Reshaping a minibinder along a strand of a META domain protein

The surface this binder covers consists of an exposed strand, the loops at its ends and a neighboring helix. It belongs to a META domain-containing protein from Rhodobacterales, and the sequence shown may be one domain of that protein. All structures and binding effects described here are computed rather than measured.

Target: MPMRALIALLLISGCMRDETVSAYGAADVTWRLQELNGTAVSAPMTLEFLEGGALRGDAPCNQFNGLNTAPYPWFEVTQLILTERACPNLGAEVEFLSALQSMQQSEIAGATLILRHEDGREMVFSAGD

Starting binder, 63 residues: QDIVIEDDGLTFYFRYNEDYGLYYLTVEYEKDGKVQSLTMMNKKPITKDDYELMKKLALELSK

Predicted starting complex, target first:
Amino acid sequence: MPMRALIALLLISGCMRDETVSAYGAADVTWRLQELNGTAVSAPMTLEFLEGGALRGDAPCNQFNGLNTAPYPWFEVTQLILTERACPNLGAEVEFLSALQSMQQSEIAGATLILRHEDGREMVFSAGD
Amino acid sequence: QDIVIEDDGLTFYFRYNEDYGLYYLTVEYEKDGKVQSLTMMNKKPITKDDYELMKKLALELSK
């Protein structure tokens, strides 16, 4: 009996890798920013990691959503979306979101999440209740 | 200056912020008779998929 081979066209429409920081202990935690570049922060700013590389959080004025699909220990925020009118020129919010978008690496150490830039800048989060 | 596009009853504003190296896309939509907006900020140029996502979200958020 001859076997017939069928050539199938494979369309790659997207690439999802569940190797993000969420798979390494960051998921299901509300991370609270404690320090930005060695300076303690006073306003509550948060970050959560969800399925499929999704992330969300609270900046001082607005809530935001975005993506990190980089594999752990790498980190890269894309498609950062503010769901309400932003507070333009509010320094702390812009500083937080700009820093978040600049970070290139992540580290999970128990109840601590550290995001780092190659030049030594960092964001230190603690697990919140 | 902003680039402005109207599409499907929505208004889209594209801007690059040199101070932070960020590409902005803002879409205005109407909800309950009020103008609202949704803003995306990216380190890379806004793609067609980014635009379509913002359009879809704005249409879902409008009445």
């Amino acid at each position: 009996m001859p076997m017939r081979a069928l050539i199938a066209l494979l369309l790659i429409s997207g690439c999802m890798r569940d190797e993000t920081v969420s798979a390494y202990g960051a998921a299901d935690v509300t991370w609270r920013l404690q320090e930005l570049n060695g300076t303690a922060v006073s306003a509550p700013m948060t970050l959560e990691f969800l399925e499929g590389g999704a992330l969300r959080g609270d900046a001082p004025c607005n809530q935001f959503n975005g993506l990190n699909t980089a594999p752990y220990p790498w980190f890269e925020v894309t498609q950062l979306i503010l769901t309400e009118r932003a507070c333009p020129n509010l320094g702390a919010e812009v500083e937080f979101l700009s820093a978040l978008q600049s970070m290139q690496q992540s580290e999970i150490a128990g109840a601590t999440l550290i995001l780092r830039h190659e030049d030594g800048r960092e964001m230190v989060f603690s697990a919140g209740d | 200056q902003d680039i402005v596009i109207e599409d499907d009853g929505l208004t889209f504003y594209f801007r690059y912020n040199e101070d932070y190296g960020l590409y902005y896309l803002t879409v205005e939509y109407e909800k309950d008779g009020k103008v609202q907006s949704l803003t995306m900020m990216n380190k890379k140029p806004i793609t067609k998929d980014d635009y379509e996502l913002m359009k879809k979200l704005a249409l879902e958020l409008s009445k």

The binder's fourth strand pairs with the target's, backbone to backbone, through T39 with L82 and M41 with L80. Binder L38, M40 and M54 gather around target I81, while Y20 and K43 reach the target's helix. Throughout, swaps are in the binder, and residues numbered 76 or higher belong to the target. Each variant is made from, and compared with, the best design so far, called the working design.

The first swap is N42S, on the pairing strand, where the asparagine only grazes target Q79, L80 and Q101. The predicted outcome for binding is an improvement. Serine rests against Q79 and hydrogen bonds to it. Just beyond, K43 gains a backbone hydrogen bond with T78, and both K43 and K44 settle against that residue. The shorter side chain probably lets the loop draw closer and extend the pairing. N42S enters the working design.

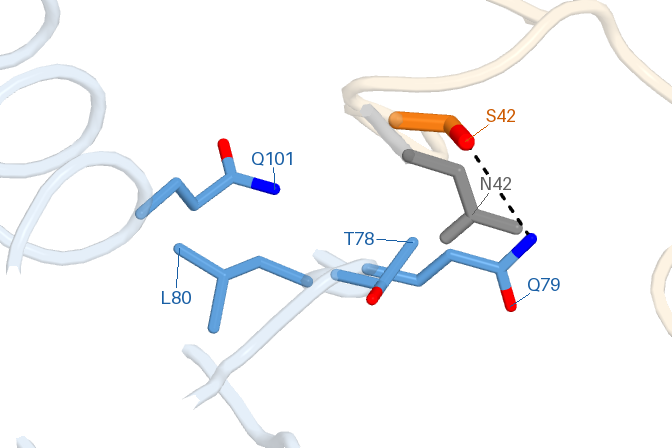
N42S beside target T78, Q79, L80 and Q101, with the old side chain gray, the new one orange and target residues blue. Throughout, dashed lines are the polar contacts of just the one model drawn; the text counts only contacts that most of the models share.

M40L alters the methionine lying against target Q79 and I81. The swap leaves predicted binding essentially unchanged. Leucine touches the same residues, suggesting that a similarly sized nonpolar side chain can do this job. M40 stays.

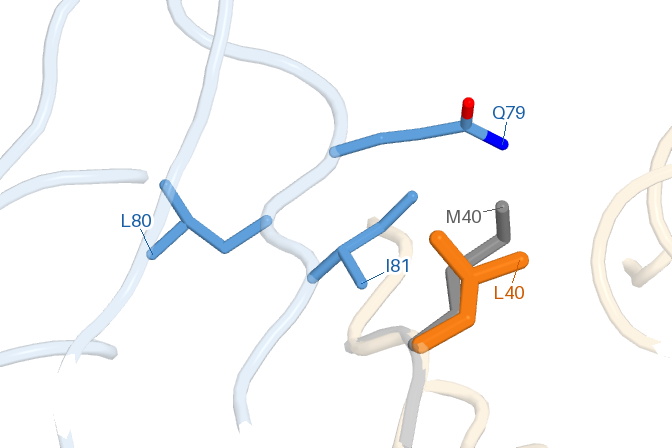
M40L with target Q79, L80 and I81.

In L22I+M41I+D50N+L53T, the original L22 touches target S98, and M41 contacts L82 and L97. On the binder's helix, D50 hydrogen bonds to Q79 and L53 brushes I81. Where these swaps are made, predicted affinity slips. I22 still meets S98, but I41 trades L82 for side-chain contact with L80 and Q101. N50 loses the hydrogen bond, T53 has no lasting contact, and Y20 leaves E95. Several small losses may add up, and the set is dropped.

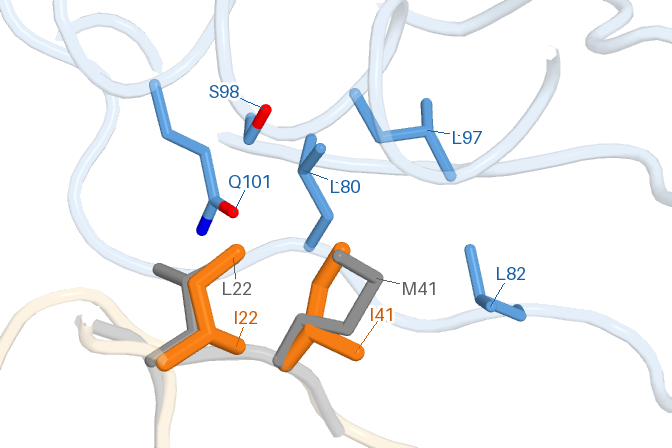
M41I and L22I near target L80, L82, L97, S98 and Q101.

L22F+L38F+M40F+D50A replaces the residues touching target S98 (L22), I81 and T83 (L38), and Q79 and I81 (M40), along with Q79's hydrogen bond partner D50. When it is introduced, the modelled complex is much weaker. No reliable pose emerges, so new contacts cannot be read. The added rings may crowd the interface, and alanine cannot supply D50's bond.

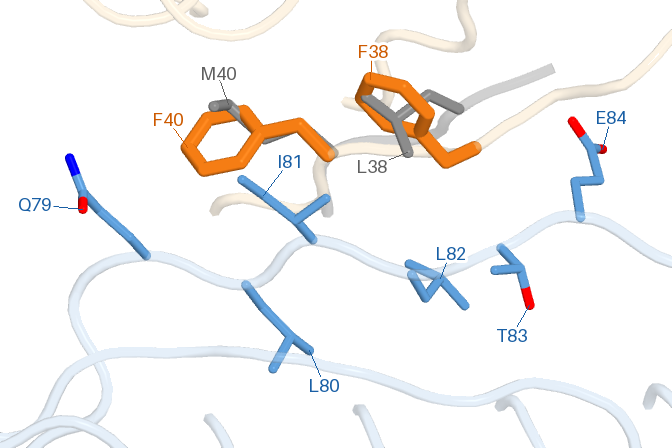
M40F and L38F along target Q79 to E84.

S37A changes a strand residue whose backbone hydrogen bonds with target E84. The computed outcome is no real change. Alanine keeps that bond, which needs no hydroxyl, and adds a side-chain contact with E84 to no evident benefit. It is not adopted here.

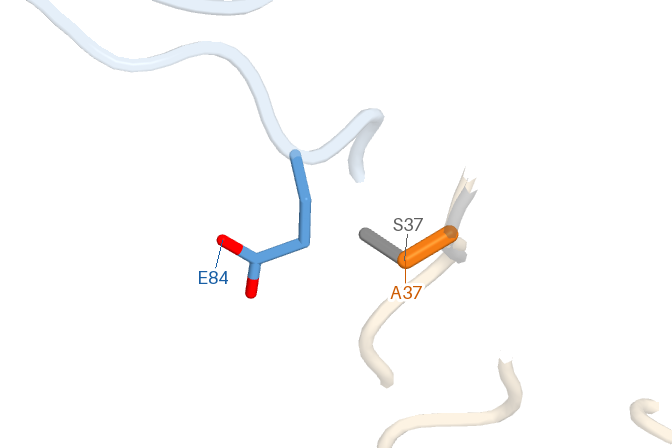
S37A next to target E84.

M41Y puts a ring in place of the methionine spanning target L82 and L97. It weakens predicted binding. Tyrosine keeps the L80 pairing and touches L82, but the L97 contact and a backbone bond to Q101 go. Y20 loses V94, E95 and S98, while K43 finds a salt bridge with E76 and a bond to V77's backbone. The rigid ring seems to shift the binder away from the target's helix, so M41 stays.

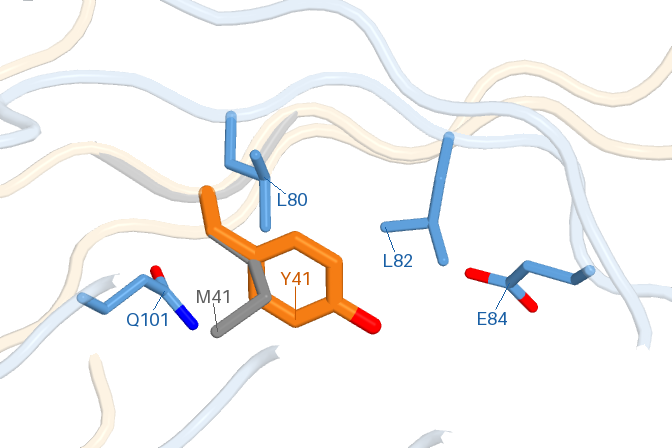
M41Y near target L80, L82, E84 and Q101, with the old binder overlaid on the new pose.

M40I+D50F+L53Q+L57V reworks the side facing target Q79 and I81. M40 touches both, D50 bonds to Q79, and L53 and L57 skim I81. With these swaps, expected affinity falls steeply. The complex cannot be placed with confidence. Removing a polar partner for Q79 while thinning the nonpolar cover near I81 could be responsible, though no swap is isolated.

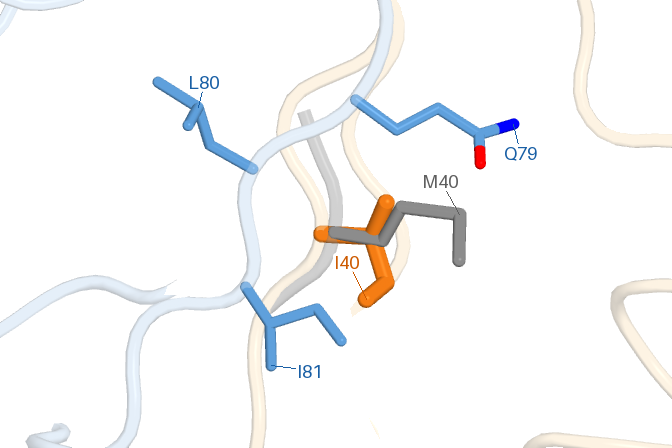
M40I with target Q79, L80 and I81.

Q36E+S37A+L38I+T39S changes a stretch of the pairing strand. Q36 has no stable contact, S37 and T39 pair with target E84 and L82, and L38 lies against I81 and T83. When it is introduced, the predicted complex is tighter. Both backbone pairings persist, A37 touches E84, and S39 nestles against L82 and E84 while hydrogen bonding to the latter. E36 remains free and I38 only skims L82 and E84, but L57 now meets I81. The strand may seat more closely, although S37A alone was neutral and the credit cannot be assigned. All four swaps join the working design.

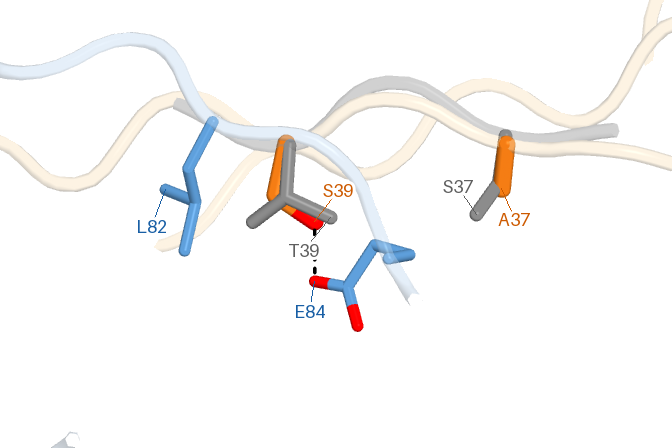
T39S and S37A opposite target L82 and E84.

In Y20F+Y24L+S39N+K43P, the outgoing Y20 touches target V94 and S98, Y24 grazes V94, S39 engages L82 and E84, and K43 bonds to T78 and Q101. The predicted outcome is a large decline, with no dependable pose. Proline is one suspect, since it lacks the backbone NH used in strand pairing, but the other swaps may contribute.

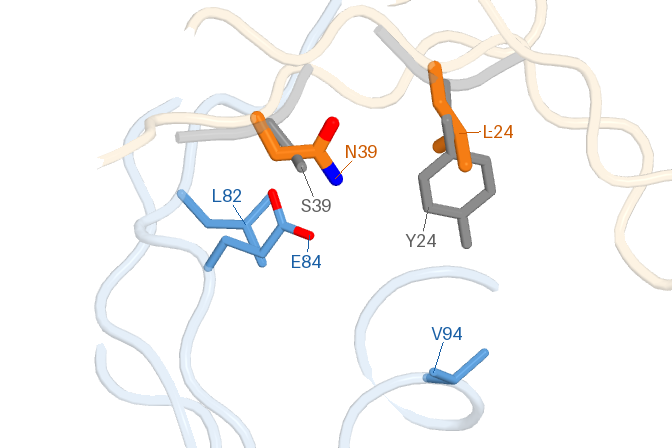
S39N and Y24L near target L82, E84 and V94.

N17D adds a negative charge on the binder's second strand, where N17 makes no lasting target contact. It leaves computed binding about the same. Aspartate also stays clear, and although M41's backbone bond to Q101 disappears, that has little apparent cost. N17 is retained.

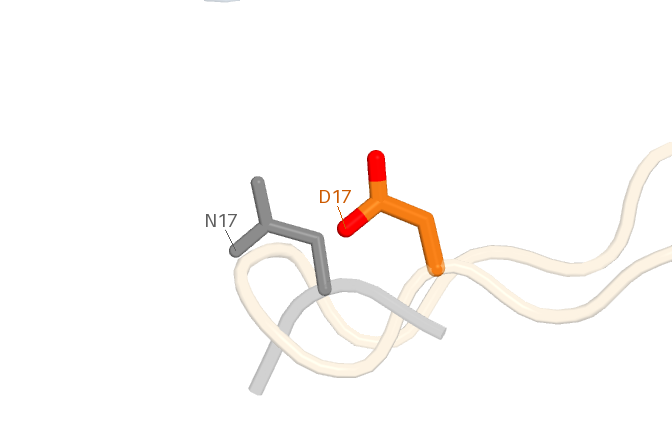
N17D, with no target residue close enough to draw.

Y20H+M40S+M41R+K43D makes polar or charged substitutions across the interface. Y20 currently touches target V94 and S98, M40 covers Q79 and I81, M41 spans L82 and L97, and K43 holds T78 and Q101. Where these swaps are made, predicted affinity drops sharply. H20 hydrogen bonds to S98, S40 to Q79, and R41 forms a salt bridge with E84, while L22 gains Q101. Yet these positions give up V94, I81 and L97, S39 leaves L82, and S42 leaves Q79. D43 loses the lysine's contacts and sits near the like-charged E76. New polar bonds apparently cannot repay the lost packing and probable repulsion.

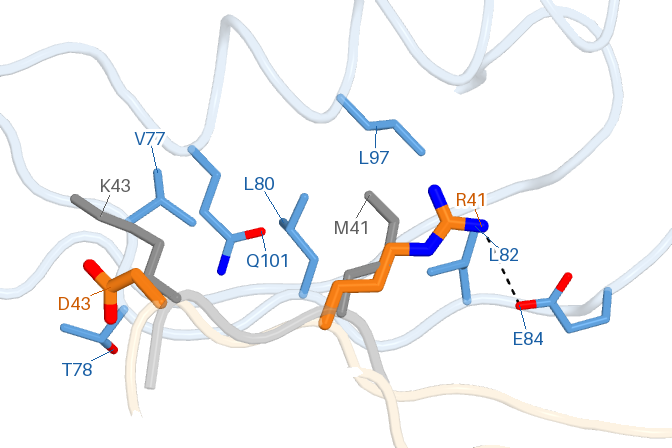
M41R and K43D among target V77, T78, L80, L82, E84, L97 and Q101.

Y13I removes a ring from the second strand, at a position without regular target contact. When it is introduced, the modelled complex is no different in strength. Isoleucine, which generally suits strands, does not reach the target either. Y13 stays.

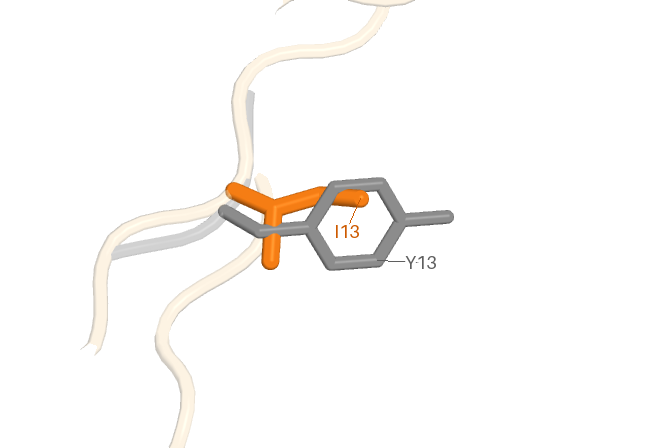
Y13I, with no target residue nearby to show.

V35T adds a hydroxyl early in the pairing strand, where valine does not engage the target. The predicted outcome is little or no change. Threonine, similar in shape, also stays off the target. L57 loses I81 with little effect, and the swap is not kept.

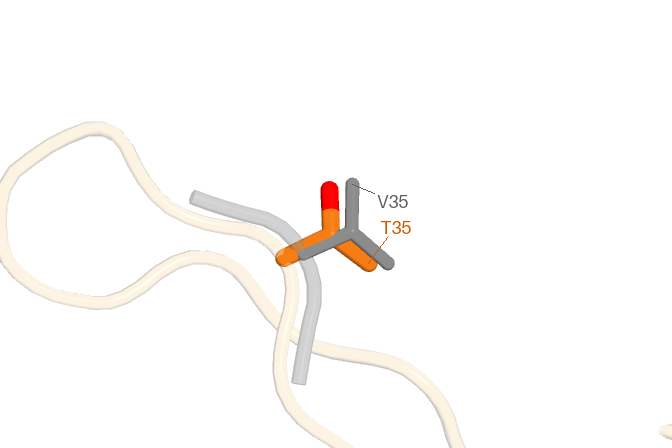
V35T, with no target residue in drawing range.

I38A+M40L+M54F+L57Y reshapes the cluster around target I81, which M40, M54 and L57 all touch; M40 also meets Q79, and I38 skims L82 and E84. The combination weakens computed binding. L40, F54 and Y57 all still reach I81, though L40 loses Q79. A38 touches T83, M41 leans on L80, and salt bridges link E36 to R85 and K43 to E76. However, Y20 and L22 lose their hold on the target's helix. Since M40L alone was neutral earlier, the new rings or the smaller A38 may be tilting the binder.

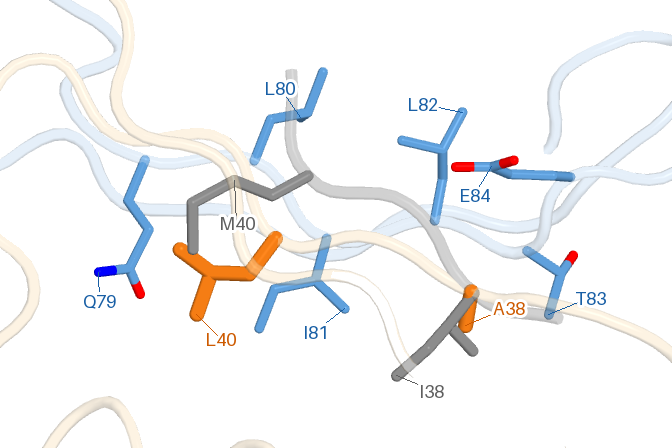
M40L and I38A along target Q79 to E84.

E6K reverses a charge on the first strand, where the glutamate has no steady partner on the target. With this swap, predicted affinity is preserved. Lysine finds no partner either, which probably explains the indifference, and E6 remains.

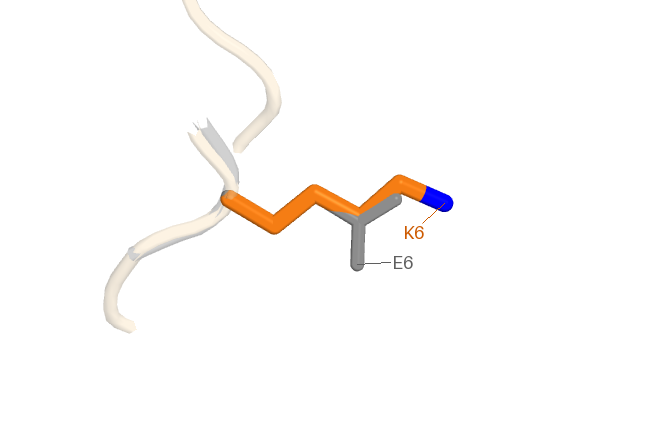
E6K with the old binder overlaid on the new pose and no target residue close enough to draw.

I5V+E36G+S39T+S42N changes two residues without target contacts, I5 and E36, and reverts two serines: S39, which engages target L82 and E84, and S42, which bonds to Q79. When it is introduced, the predicted complex is much weaker. V5 and G36 stay clear, and T39 reproduces the serine's contacts. N42 bonds to Q79's backbone, but K43 and K44 lose T78, undoing what N42S brought. That points toward position 42, though a flexible glycine could also loosen the strand.

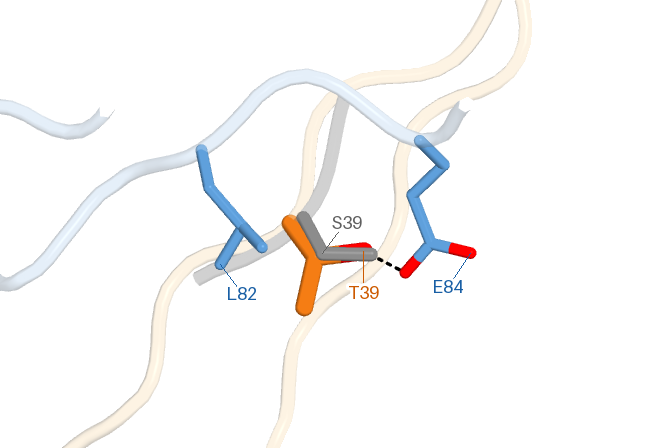
S39T opposite target L82 and E84.

L22V+M41I+K43R+K44A alters L22 at target S98, M41 at L82 and L97, K43 at T78 and Q101, and K44 at T78. The expected outcome for binding is a decline. V22 merely brushes Q101, and I41 exchanges L97 for Q101. R43 keeps the T78 backbone bond and touches Q101 and S102, but A44 scarcely reaches T78. The bond from S42 to Q79 and L57's contact with I81 also vanish. The shortened side chains probably leave the interface less filled.

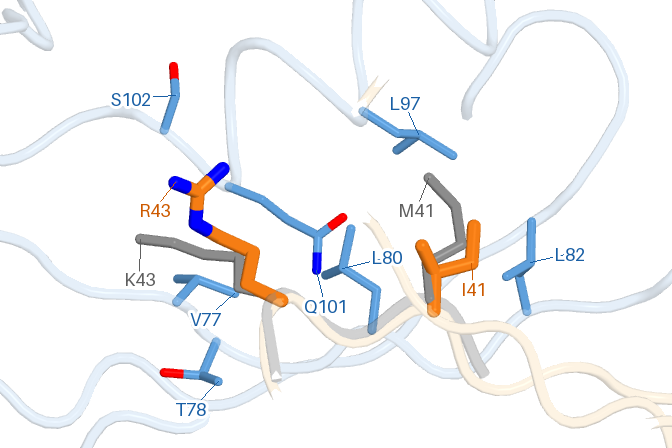
M41I and K43R among target V77, T78, L80, L82, L97, Q101 and S102.

A37P+I38R+M41F+K43P replaces A37, M41 and K43, which pair with target E84, L80 and T78, plus I38, which skims L82 and E84. It greatly weakens predicted binding, and no trustworthy pose remains. Prolines at both ends plausibly disrupt the pairing, while phenylalanine may share tyrosine's difficulty at position 41.

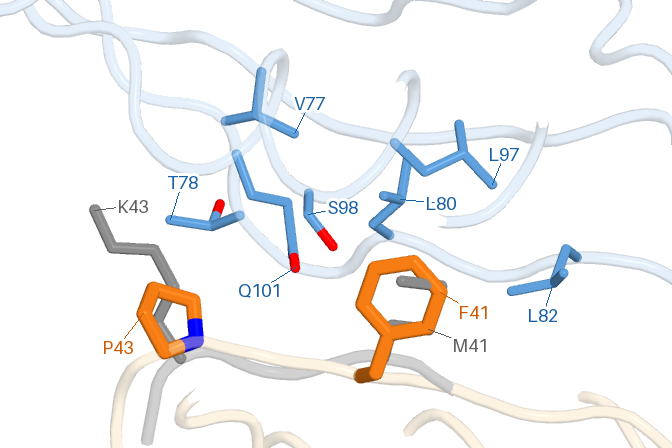
M41F and K43P near target V77, T78, L80, L82, L97, S98 and Q101.

In Y24A+A37V+M41V+S42E, the original Y24 grazes target V94, A37 pairs with E84, M41 spans L82 and L97, and S42 bonds to Q79. Where these swaps are made, computed affinity falls a long way. A24 is out of contact, V37 touches E84 without the backbone bond, and V41 reaches neither leucine. E42 bonds to Q79's backbone, but K43 loses T78, and S39 no longer lies against L82. A new salt bridge from R15 to E84 seems unable to offset fraying at both ends of the pairing.

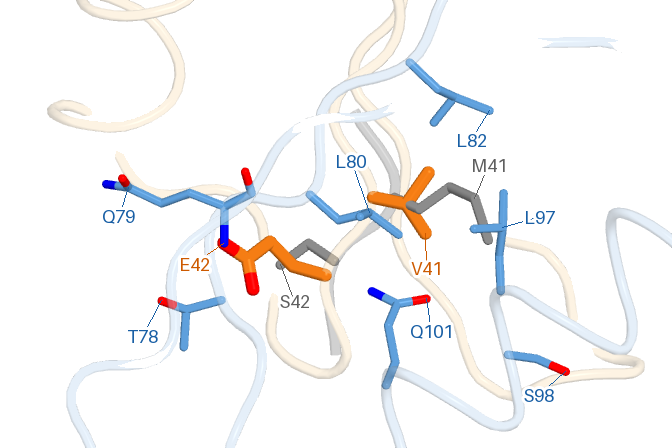
M41V and S42E near target T78, Q79, L80, L82, L97, S98 and Q101.

The best design overall carries Q36E+S37A+L38I+T39S+N42S. It is predicted to bind far better than the starting binder, with a confidently modelled interface.

Final binder: QDIVIEDDGLTFYFRYNEDYGLYYLTVEYEKDGKVEAISMMSKKPITKDDYELMKKLALELSK

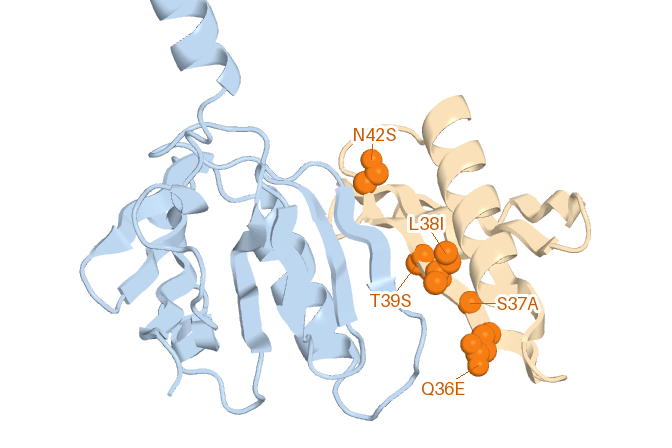
The whole final complex, with the target pale blue, the binder pale orange and side chains that differ from the start as orange spheres.

Against this target, the predictions favor continuous backbone pairing, from binder positions 37, 39, 41 and 43 to target E84, L82, L80 and T78. Alanine or serine serves at 37, and serine or threonine at 39 can hydrogen bond to E84. At 42 they favor serine, small and able to bond to Q79 while the following lysines meet T78. At 41 they favor methionine, long and flexible enough to touch both L82 and L97. Methionine or leucine at 40, supported by M54 and L57, covers target I81, while D50 offers Q79 a polar partner and Y20 and L22 hold the target's helix.

The predictions argue against tyrosine at 41. Less certainly, because the swaps came in groups, they disfavor short branched residues there, larger residues at 42, prolines in the pairing segment, added rings around I81 and a negative charge near E76. New salt bridges did not rescue variants that lost nonpolar contacts, and single swaps away from the interface left predicted binding much as it was.